Computed effects of substitutions in a minibinder against a CXXC motif containing zinc binding protein

The target is the CXXC motif containing zinc binding protein from Eumetazoa; the sequence shown may be one domain of it.

Target sequence: MKTALQISALLENLEHLKAVGDDFRWYLKVTCTSCGEETPDYVYCSPEERFPITGGRGEASLVLKCKLCKRENSIDLVQGSIVPYTQQHSGQFASIVVFDCRGVSLSDFSPRVGWEVKGLESETIFSDTDLKEREWYDYDEKAGQPVSITELRHQFVAVKN

Starting binder sequence: QPLVTVTLPGWEVAKFLGGDLESEAQKAREAEARKKRQERIARVAAALEKTGEAEEFLKRVKQ

All structures, and the direction of every binding change, are computational predictions that no measurement has confirmed.

1. The Trp11Lys mutant, set against the parent sequence (the best design so far, here the starting binder), is predicted to be a weaker binder of the target. In the parent sequence, Trp11 sits on the binder's second strand and lies against target residues Cys32, Glu38, Thr39, Leu64, Lys65, Cys66 and Val104, while its side chain hydrogen-bonds to the backbone of Glu38. Lys11 keeps no lasting contact with the target. The binder also settles differently: its Leu3 leaves target Phe51 and Pro52, and its Leu8 leaves Pro40, although binder Phe16 now reaches Pro40. A likely reason is that a slim, charged lysine cannot replace the broad aromatic surface of tryptophan. The parent sequence is retained.

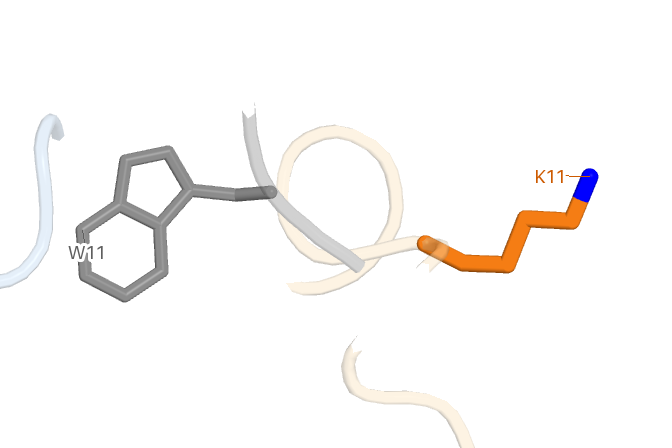
Close-up of Trp11Lys, with the old side chain gray, the new one orange and the old binder laid onto the new pose; blue marks target residues in such views, but none is close enough to be drawn here. Here and below, any dashes link polar atoms that lie close in one sampled model; the description keeps to bonds found in a majority of the models.

2. Probably, Leu3Met leaves the binder holding the target just as tightly. Residue 3 lies on the binder's first strand, where Leu3 rests against target Phe51 and Pro52. Met3 touches the same pair. Both side chains are hydrophobic and of similar size, which plausibly explains the even result. The parent sequence is retained.

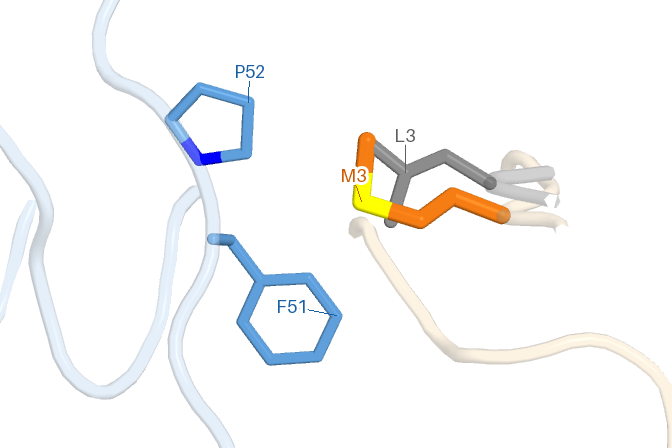
Close-up of Leu3Met, with target residues Phe51 and Pro52.

3. For the paired substitutions Leu21Met and Gln26Glu, predicted binding is unchanged relative to the parent sequence. Residue 21 is in a loop, where Leu21 only grazes target Arg25, Tyr27, Val43 and Tyr44; Met21 makes firmer contact with Val43. Residue 26 is on the binder's first helix. There Gln26 lies against target Arg25, whereas Glu26 forms a salt bridge with target Arg112. Meanwhile, binder Arg29 loses its salt bridge with target Asp128. One ion pair gained against one lost may account for the balance, but the separate effects of the two substitutions are not resolved. The parent sequence is retained.

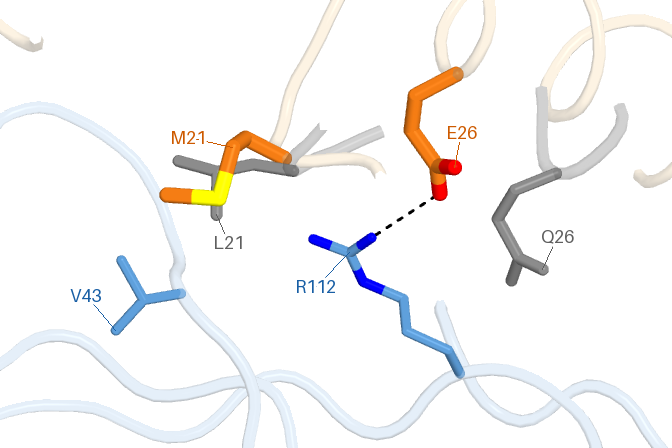
Close-up of Gln26Glu and Leu21Met, with the old binder laid onto the new pose and target residues Val43 and Arg112.

4. Ala14Leu, within the binding region of the binder, is predicted to favor binding to the target. Residue 14 is on the second strand, pairing backbone to backbone with target Val63 and touching Phe51 and Val63 with its side chain. Leu14 keeps all of these interactions, so the list of contacts alone does not explain the gain. The larger leucine probably covers more of the same hydrophobic surface than alanine does. This mutant becomes the parent sequence.

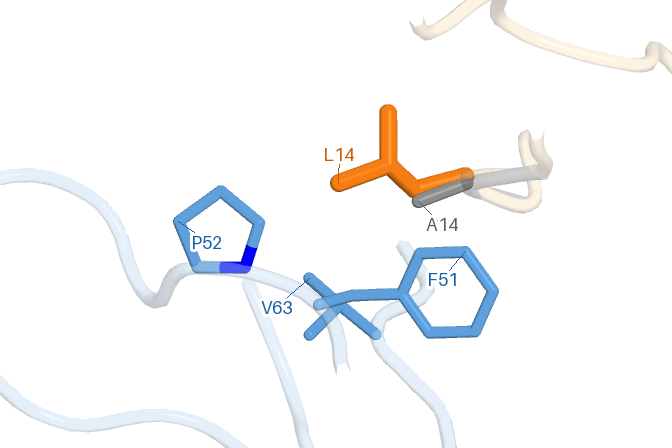
Close-up of Ala14Leu, with target residues Phe51, Pro52 and Val63.

5. The Arg40Leu mutant, set against the parent sequence, is predicted to be a far weaker binder of the target. Arg40, on the first helix, lies against target Trp136 and Asp138, and its side chain hydrogen-bonds to the backbone of Tyr137. Leu40 touches only Asp138. Nearby, binder Arg43 loses its salt bridge with Asp138 and binder Val44 loses its contact with the same residue. A new salt bridge between binder Arg60 and target Glu12 does not make up the difference. Leucine offers neither positive charge nor hydrogen bonding beside an acidic residue, which probably underlies the loss. The parent sequence is retained.

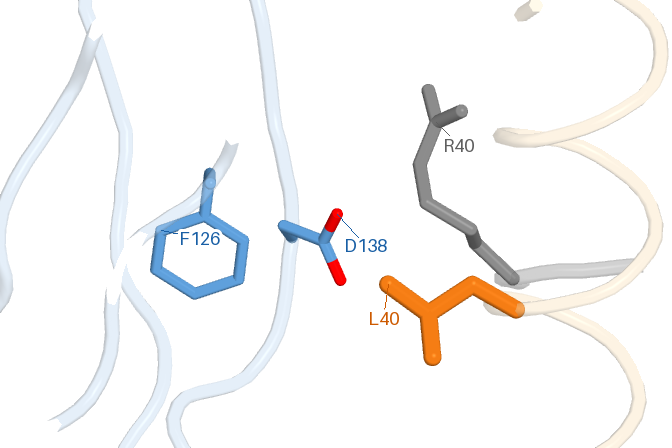
Close-up of Arg40Leu, with the old binder laid onto the new pose and target residues Phe126 and Asp138.

6. Probably, Gly19Gln leaves the binder holding the target just as tightly. Gly19 is a loop residue with no lasting contact to the target. Gln19 adds a hydrogen bond to target Arg25. The prediction gives this bond no net value, perhaps because a single polar contact adds little here. The parent sequence is retained.

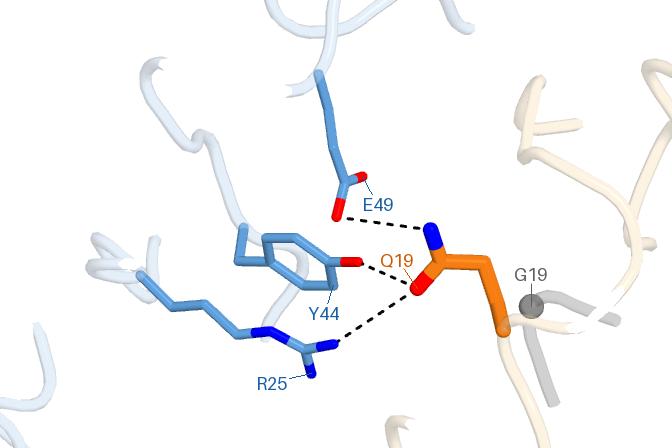
Close-up of Gly19Gln, with target residues Arg25, Tyr44 and Glu49.

7. For the paired substitutions Asp20Glu and Glu30His, predicted binding is unchanged relative to the parent sequence. Loop residue Asp20 has no lasting contact, and Glu20 merely brushes target Arg25 and Tyr44. On the first helix, Glu30 forms a salt bridge with target Arg112; His30 gives this up, hydrogen-bonding to target Asp130 and resting against Lys132 instead. Binder Leu21 also gains contact with target Val43 and Tyr44. The new contacts may offset the lost ion pair, though the pairing hides what either substitution does alone. The parent sequence is retained.

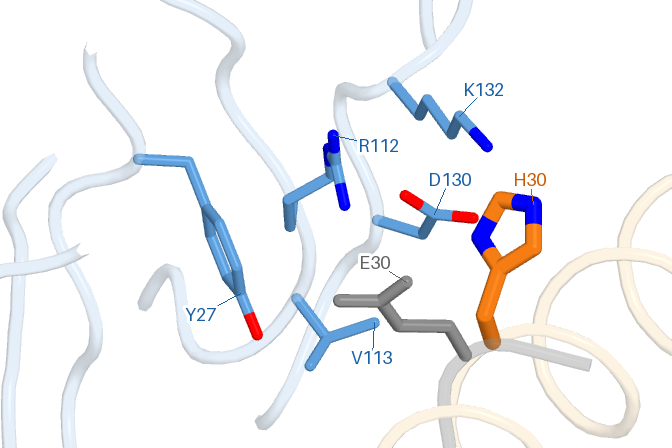
Close-up of Glu30His, with target residues Tyr27, Arg112, Val113, Asp130 and Lys132.

8. Phe16Pro together with Leu21Glu, within the binding region of the binder, is predicted to favor binding to the target. Phe16, on the second strand, touches target Glu49 and Phe51; Pro16 keeps only Phe51. Residue 21, in the loop, has no lasting contact as either leucine or glutamate. Binder Lys15 loses its hydrogen bond to target Tyr44 and its salt bridge with Glu49. The visible changes are therefore losses, and the contacts do not explain the improvement. Nor can it be assigned to one substitution rather than the other. This mutant becomes the parent sequence.

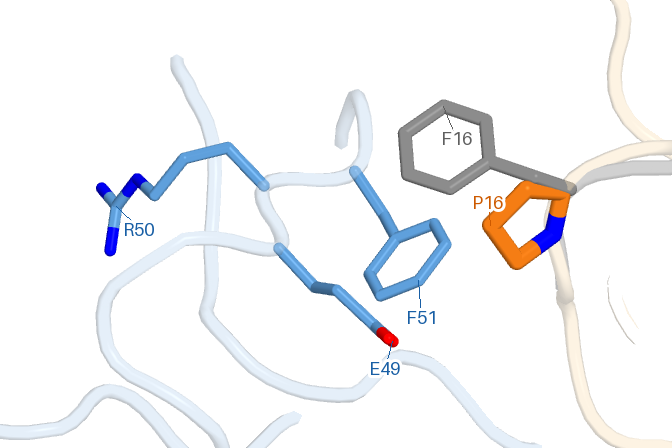
Close-up of Phe16Pro, with target residues Glu49, Arg50 and Phe51.

9. The Leu3Ile mutant, set against the parent sequence, is predicted to be an equivalent binder of the target. Ile3 stays against target Phe51 and Pro52, just as Leu3 does, and binder Pro16 gains contact with target Glu49. As with methionine at this position, one hydrophobic side chain appears to serve as well as another. The parent sequence is retained.

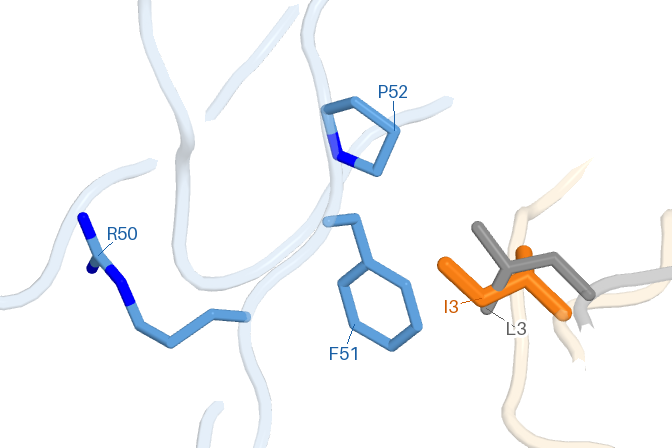
Close-up of Leu3Ile, with target residues Arg50, Phe51 and Pro52.

10. Probably, Arg29Gln combined with Arg40Leu leaves the binder holding the target much less tightly. Both residues are on the first helix. Arg29 forms salt bridges with target Asp23 and Asp128 and touches Val113; Arg40 lies against Trp136 and Asp138 and hydrogen-bonds through its side chain to the backbone of Tyr137. The mutant cannot be placed on the target reliably, so no replacement contacts can be described. Removing two positive charges that face acidic residues is a plausible cause. Arg40Leu alone is already predicted to be very damaging in an earlier parent sequence, so the share due to Arg29Gln remains unknown. The parent sequence is retained.

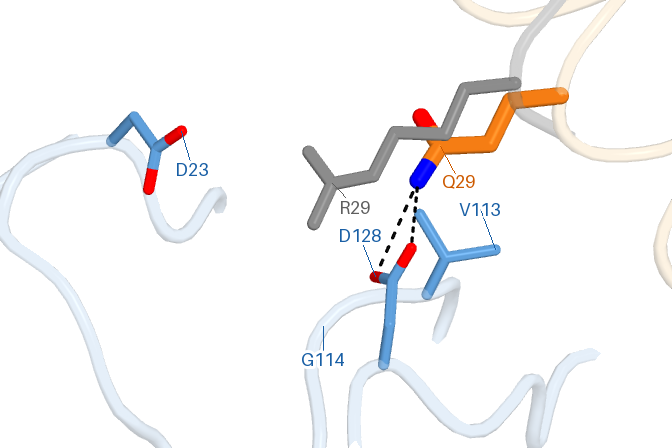
Close-up of Arg29Gln, with target residues Asp23, Val113, Gly114 and Asp128.

11. For the single substitution Glu30His, predicted binding is greatly improved relative to the parent sequence. Glu30 forms a salt bridge with target Arg112 and touches Val113. His30 keeps Val113, gives up Arg112, and gains contact with target Asp128, to which both its side chain and its backbone hydrogen-bond. Around it, binder Asp20 gains a backbone hydrogen bond to target Arg25 and contact with Tyr44, while binder Gln26 moves from Arg25 to Asp23. Histidine can probably engage acidic Asp128 where glutamate would be repelled. The same substitution shows no benefit alongside Asp20Glu in an earlier parent sequence, so its effect may depend on its surroundings. This mutant becomes the parent sequence.

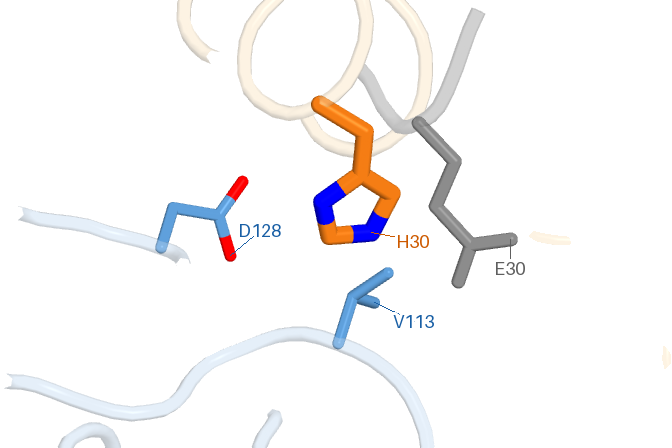
Close-up of Glu30His, with the old binder laid onto the new pose and target residues Val113 and Asp128.

12. Leu14Ala together with His30Glu, within the binding region of the binder, is predicted to disfavor binding to the target strongly. Ala14 keeps its strand pairing with target Val63 and its contact with Phe51 and Val63, but loses the Pro52 contact that Leu14 makes. Glu30 recovers its salt bridge with Arg112 and loses Asp128. The binder also shifts, and the side chain of Trp11 no longer hydrogen-bonds to the backbone of Glu38. His30Glu by itself would restore the previous parent sequence, already predicted to be far weaker, so it could account for a large loss; the contribution of Leu14Ala is not isolated. The parent sequence is retained.

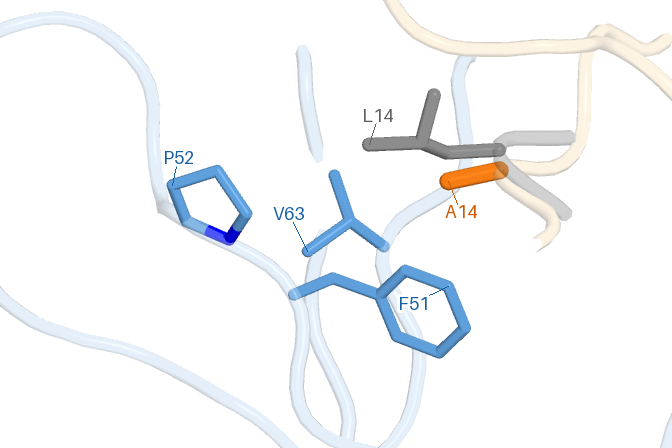
Close-up of Leu14Ala, with target residues Phe51, Pro52 and Val63.

13. The Gln26Glu mutant, set against the parent sequence, is predicted to be an equivalent binder of the target. On the first helix, Gln26 touches target Asp23 and hydrogen-bonds to it. Glu26 still touches Asp23 but brings its negative charge close to both Asp23 and Glu48. Such crowding of like charges would normally be unfavorable, and the contacts do not show why it costs nothing here. The parent sequence is retained.

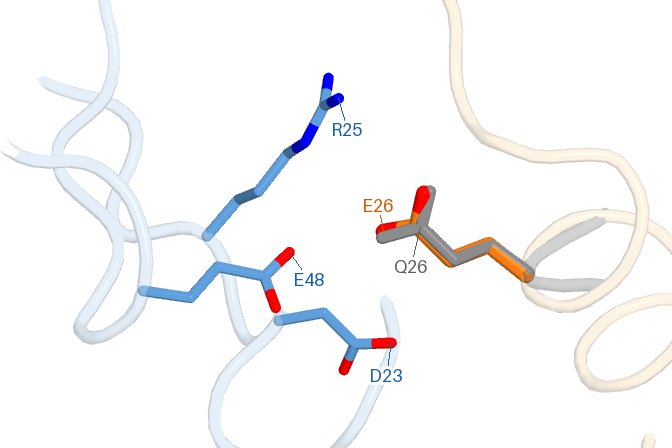
Close-up of Gln26Glu, with target residues Asp23, Arg25 and Glu48.

14. Probably, Arg29Thr combined with Arg43Phe leaves the binder holding the target less tightly. On the first helix, Arg29 forms a salt bridge with target Asp23, and Arg43 forms one with target Glu141. Thr29 makes only marginal contact with Asp128, and Phe43 only marginal contact with Glu141. Binder Arg37 also loses its salt bridge with target Asp138, although binder Ile41 now touches that residue. The loss of positive charge opposite acidic residues probably matters, but the two substitutions cannot be separated. The parent sequence is retained.

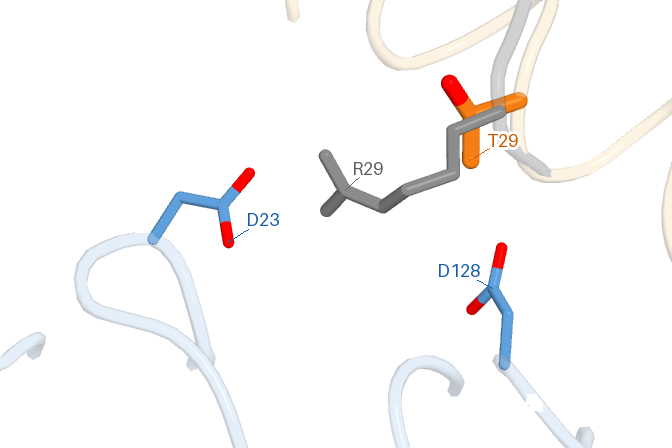
Close-up of Arg29Thr, with target residues Asp23 and Asp128.

15. For the substitution His30Tyr, predicted binding is unchanged relative to the parent sequence. Tyr30 remains against target Val113 and Asp128 but loses both hydrogen bonds that His30 makes to Asp128. In exchange, binder Arg29 gains a salt bridge with Asp128, and the side chain of binder Gln26 hydrogen-bonds to the backbone of Asp23. These gains may compensate for the lost bonds. The parent sequence is retained.

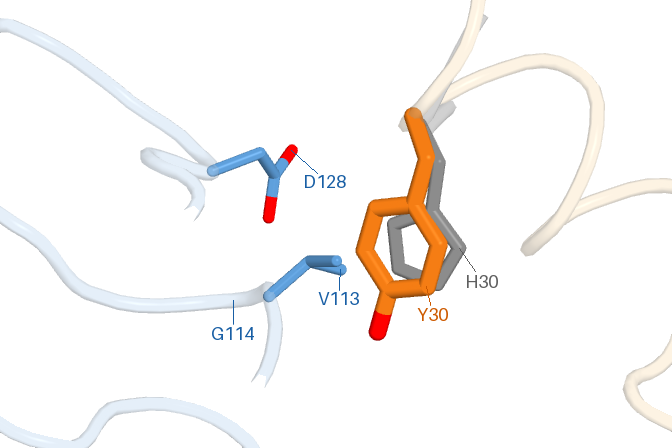
Close-up of His30Tyr, with target residues Val113, Gly114 and Asp128.

16. Leu14Pro, within the binding region of the binder, is predicted to disfavor binding to the target. Leu14 touches target Phe51, Pro52 and Val63 and pairs with Val63 through the backbone. Pro14 only skims Phe51 and Val63, and the backbone pairing is gone. Binder Trp11 also loses its hydrogen bond to the backbone of Glu38, and binder Val13 its contact with Leu64. Proline is poorly suited to pairing between strands, which probably explains the result. The parent sequence is retained.

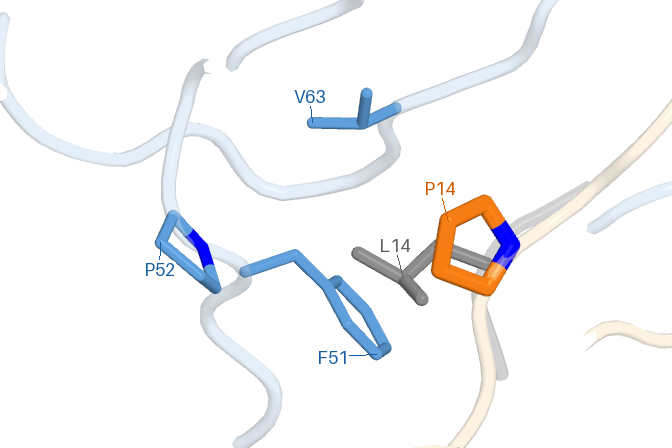
Close-up of Leu14Pro, with target residues Phe51, Pro52 and Val63.

17. The Trp11Thr mutant, set against the parent sequence, is predicted to be a weaker binder of the target. Trp11 here covers target Cys32, Glu37, Glu38, Thr39, Leu64, Lys65, Cys66 and Val104, with its side chain hydrogen-bonded to the backbone of Glu38. Thr11 retains only Leu64. Small gains elsewhere, such as binder Thr7 against target Lys67 and binder Val13 against Leu62, do not compensate. Threonine is probably too small to fill the space tryptophan occupies. The parent sequence is retained.

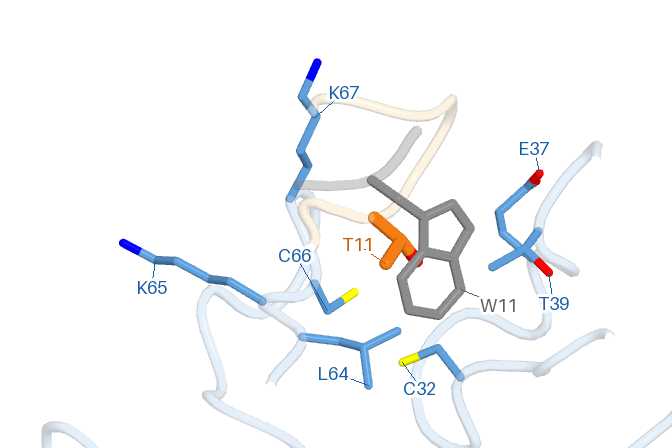
Close-up of Trp11Thr, with target residues Cys32, Glu37, Thr39, Leu64, Lys65, Cys66 and Lys67.

18. Probably, Lys15Arg leaves the binder holding the target just as tightly. Lys15, on the second strand, makes only slight contact with target Phe51. Arg15 lies against Tyr44 and Phe51, forms a salt bridge with Glu49, and hydrogen-bonds through its side chain to the backbone of Tyr44. These contacts would suggest a gain, and they do not explain why none is predicted. The parent sequence is retained.

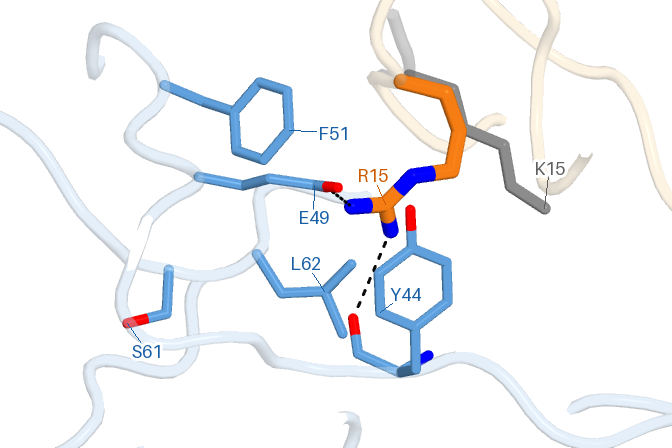
Close-up of Lys15Arg, with target residues Tyr44, Glu49, Phe51, Ser61 and Leu62.

The overall best design is therefore the mutant reached with Glu30His, which also carries Ala14Leu, Phe16Pro and Leu21Glu. It is predicted to bind far more strongly than the starting binder.

Final binder sequence: QPLVTVTLPGWEVLKPLGGDEESEAQKARHAEARKKRQERIARVAAALEKTGEAEEFLKRVKQ

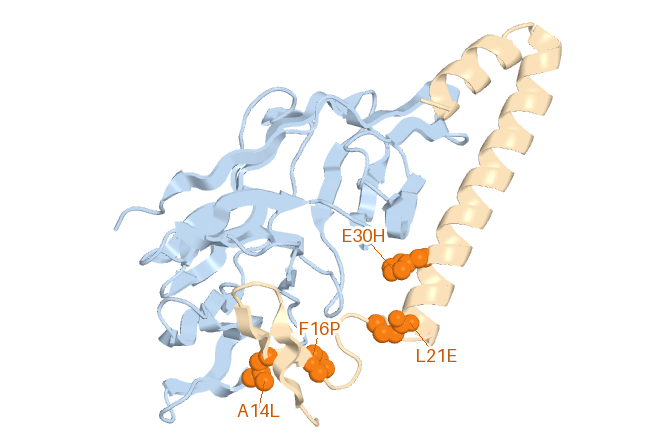
The whole final complex, with the target pale blue, the binder pale orange and the side chains that differ from the start shown as orange spheres.

Taken together, the predictions favor a binder that presents a hydrophobic strand to one part of this target and a positively charged helix to another. On the strand, position 11 calls for a large aromatic side chain: tryptophan covers the surface around target Leu64 and Cys66, and neither lysine nor threonine replaces it. Position 14 favors leucine against target Phe51, Pro52 and Val63, and proline should be avoided there. Position 3 needs only a hydrophobic side chain, with leucine, methionine and isoleucine predicted to be equivalent.

On the helix, arginine at position 40 is strongly favored beside target Asp138. Arginines at positions 29 and 43 probably help by facing target Asp23, Asp128 and Glu141, but they are replaced only in combination with other substitutions. Position 30 favors histidine or tyrosine against target Val113 and Asp128 over glutamate, although the benefit of histidine appears only in the later setting.

Positions 15, 19 and 26 tolerate the changes tried, and new polar contacts there bring no predicted gain. Proline at position 16 and glutamate at position 21 are favorable as a pair, for reasons the contacts leave open. The main things to avoid are shrinking the aromatic anchor, interrupting the strand pairing at position 14, and removing positive charge from the helix where it faces the target's acidic residues.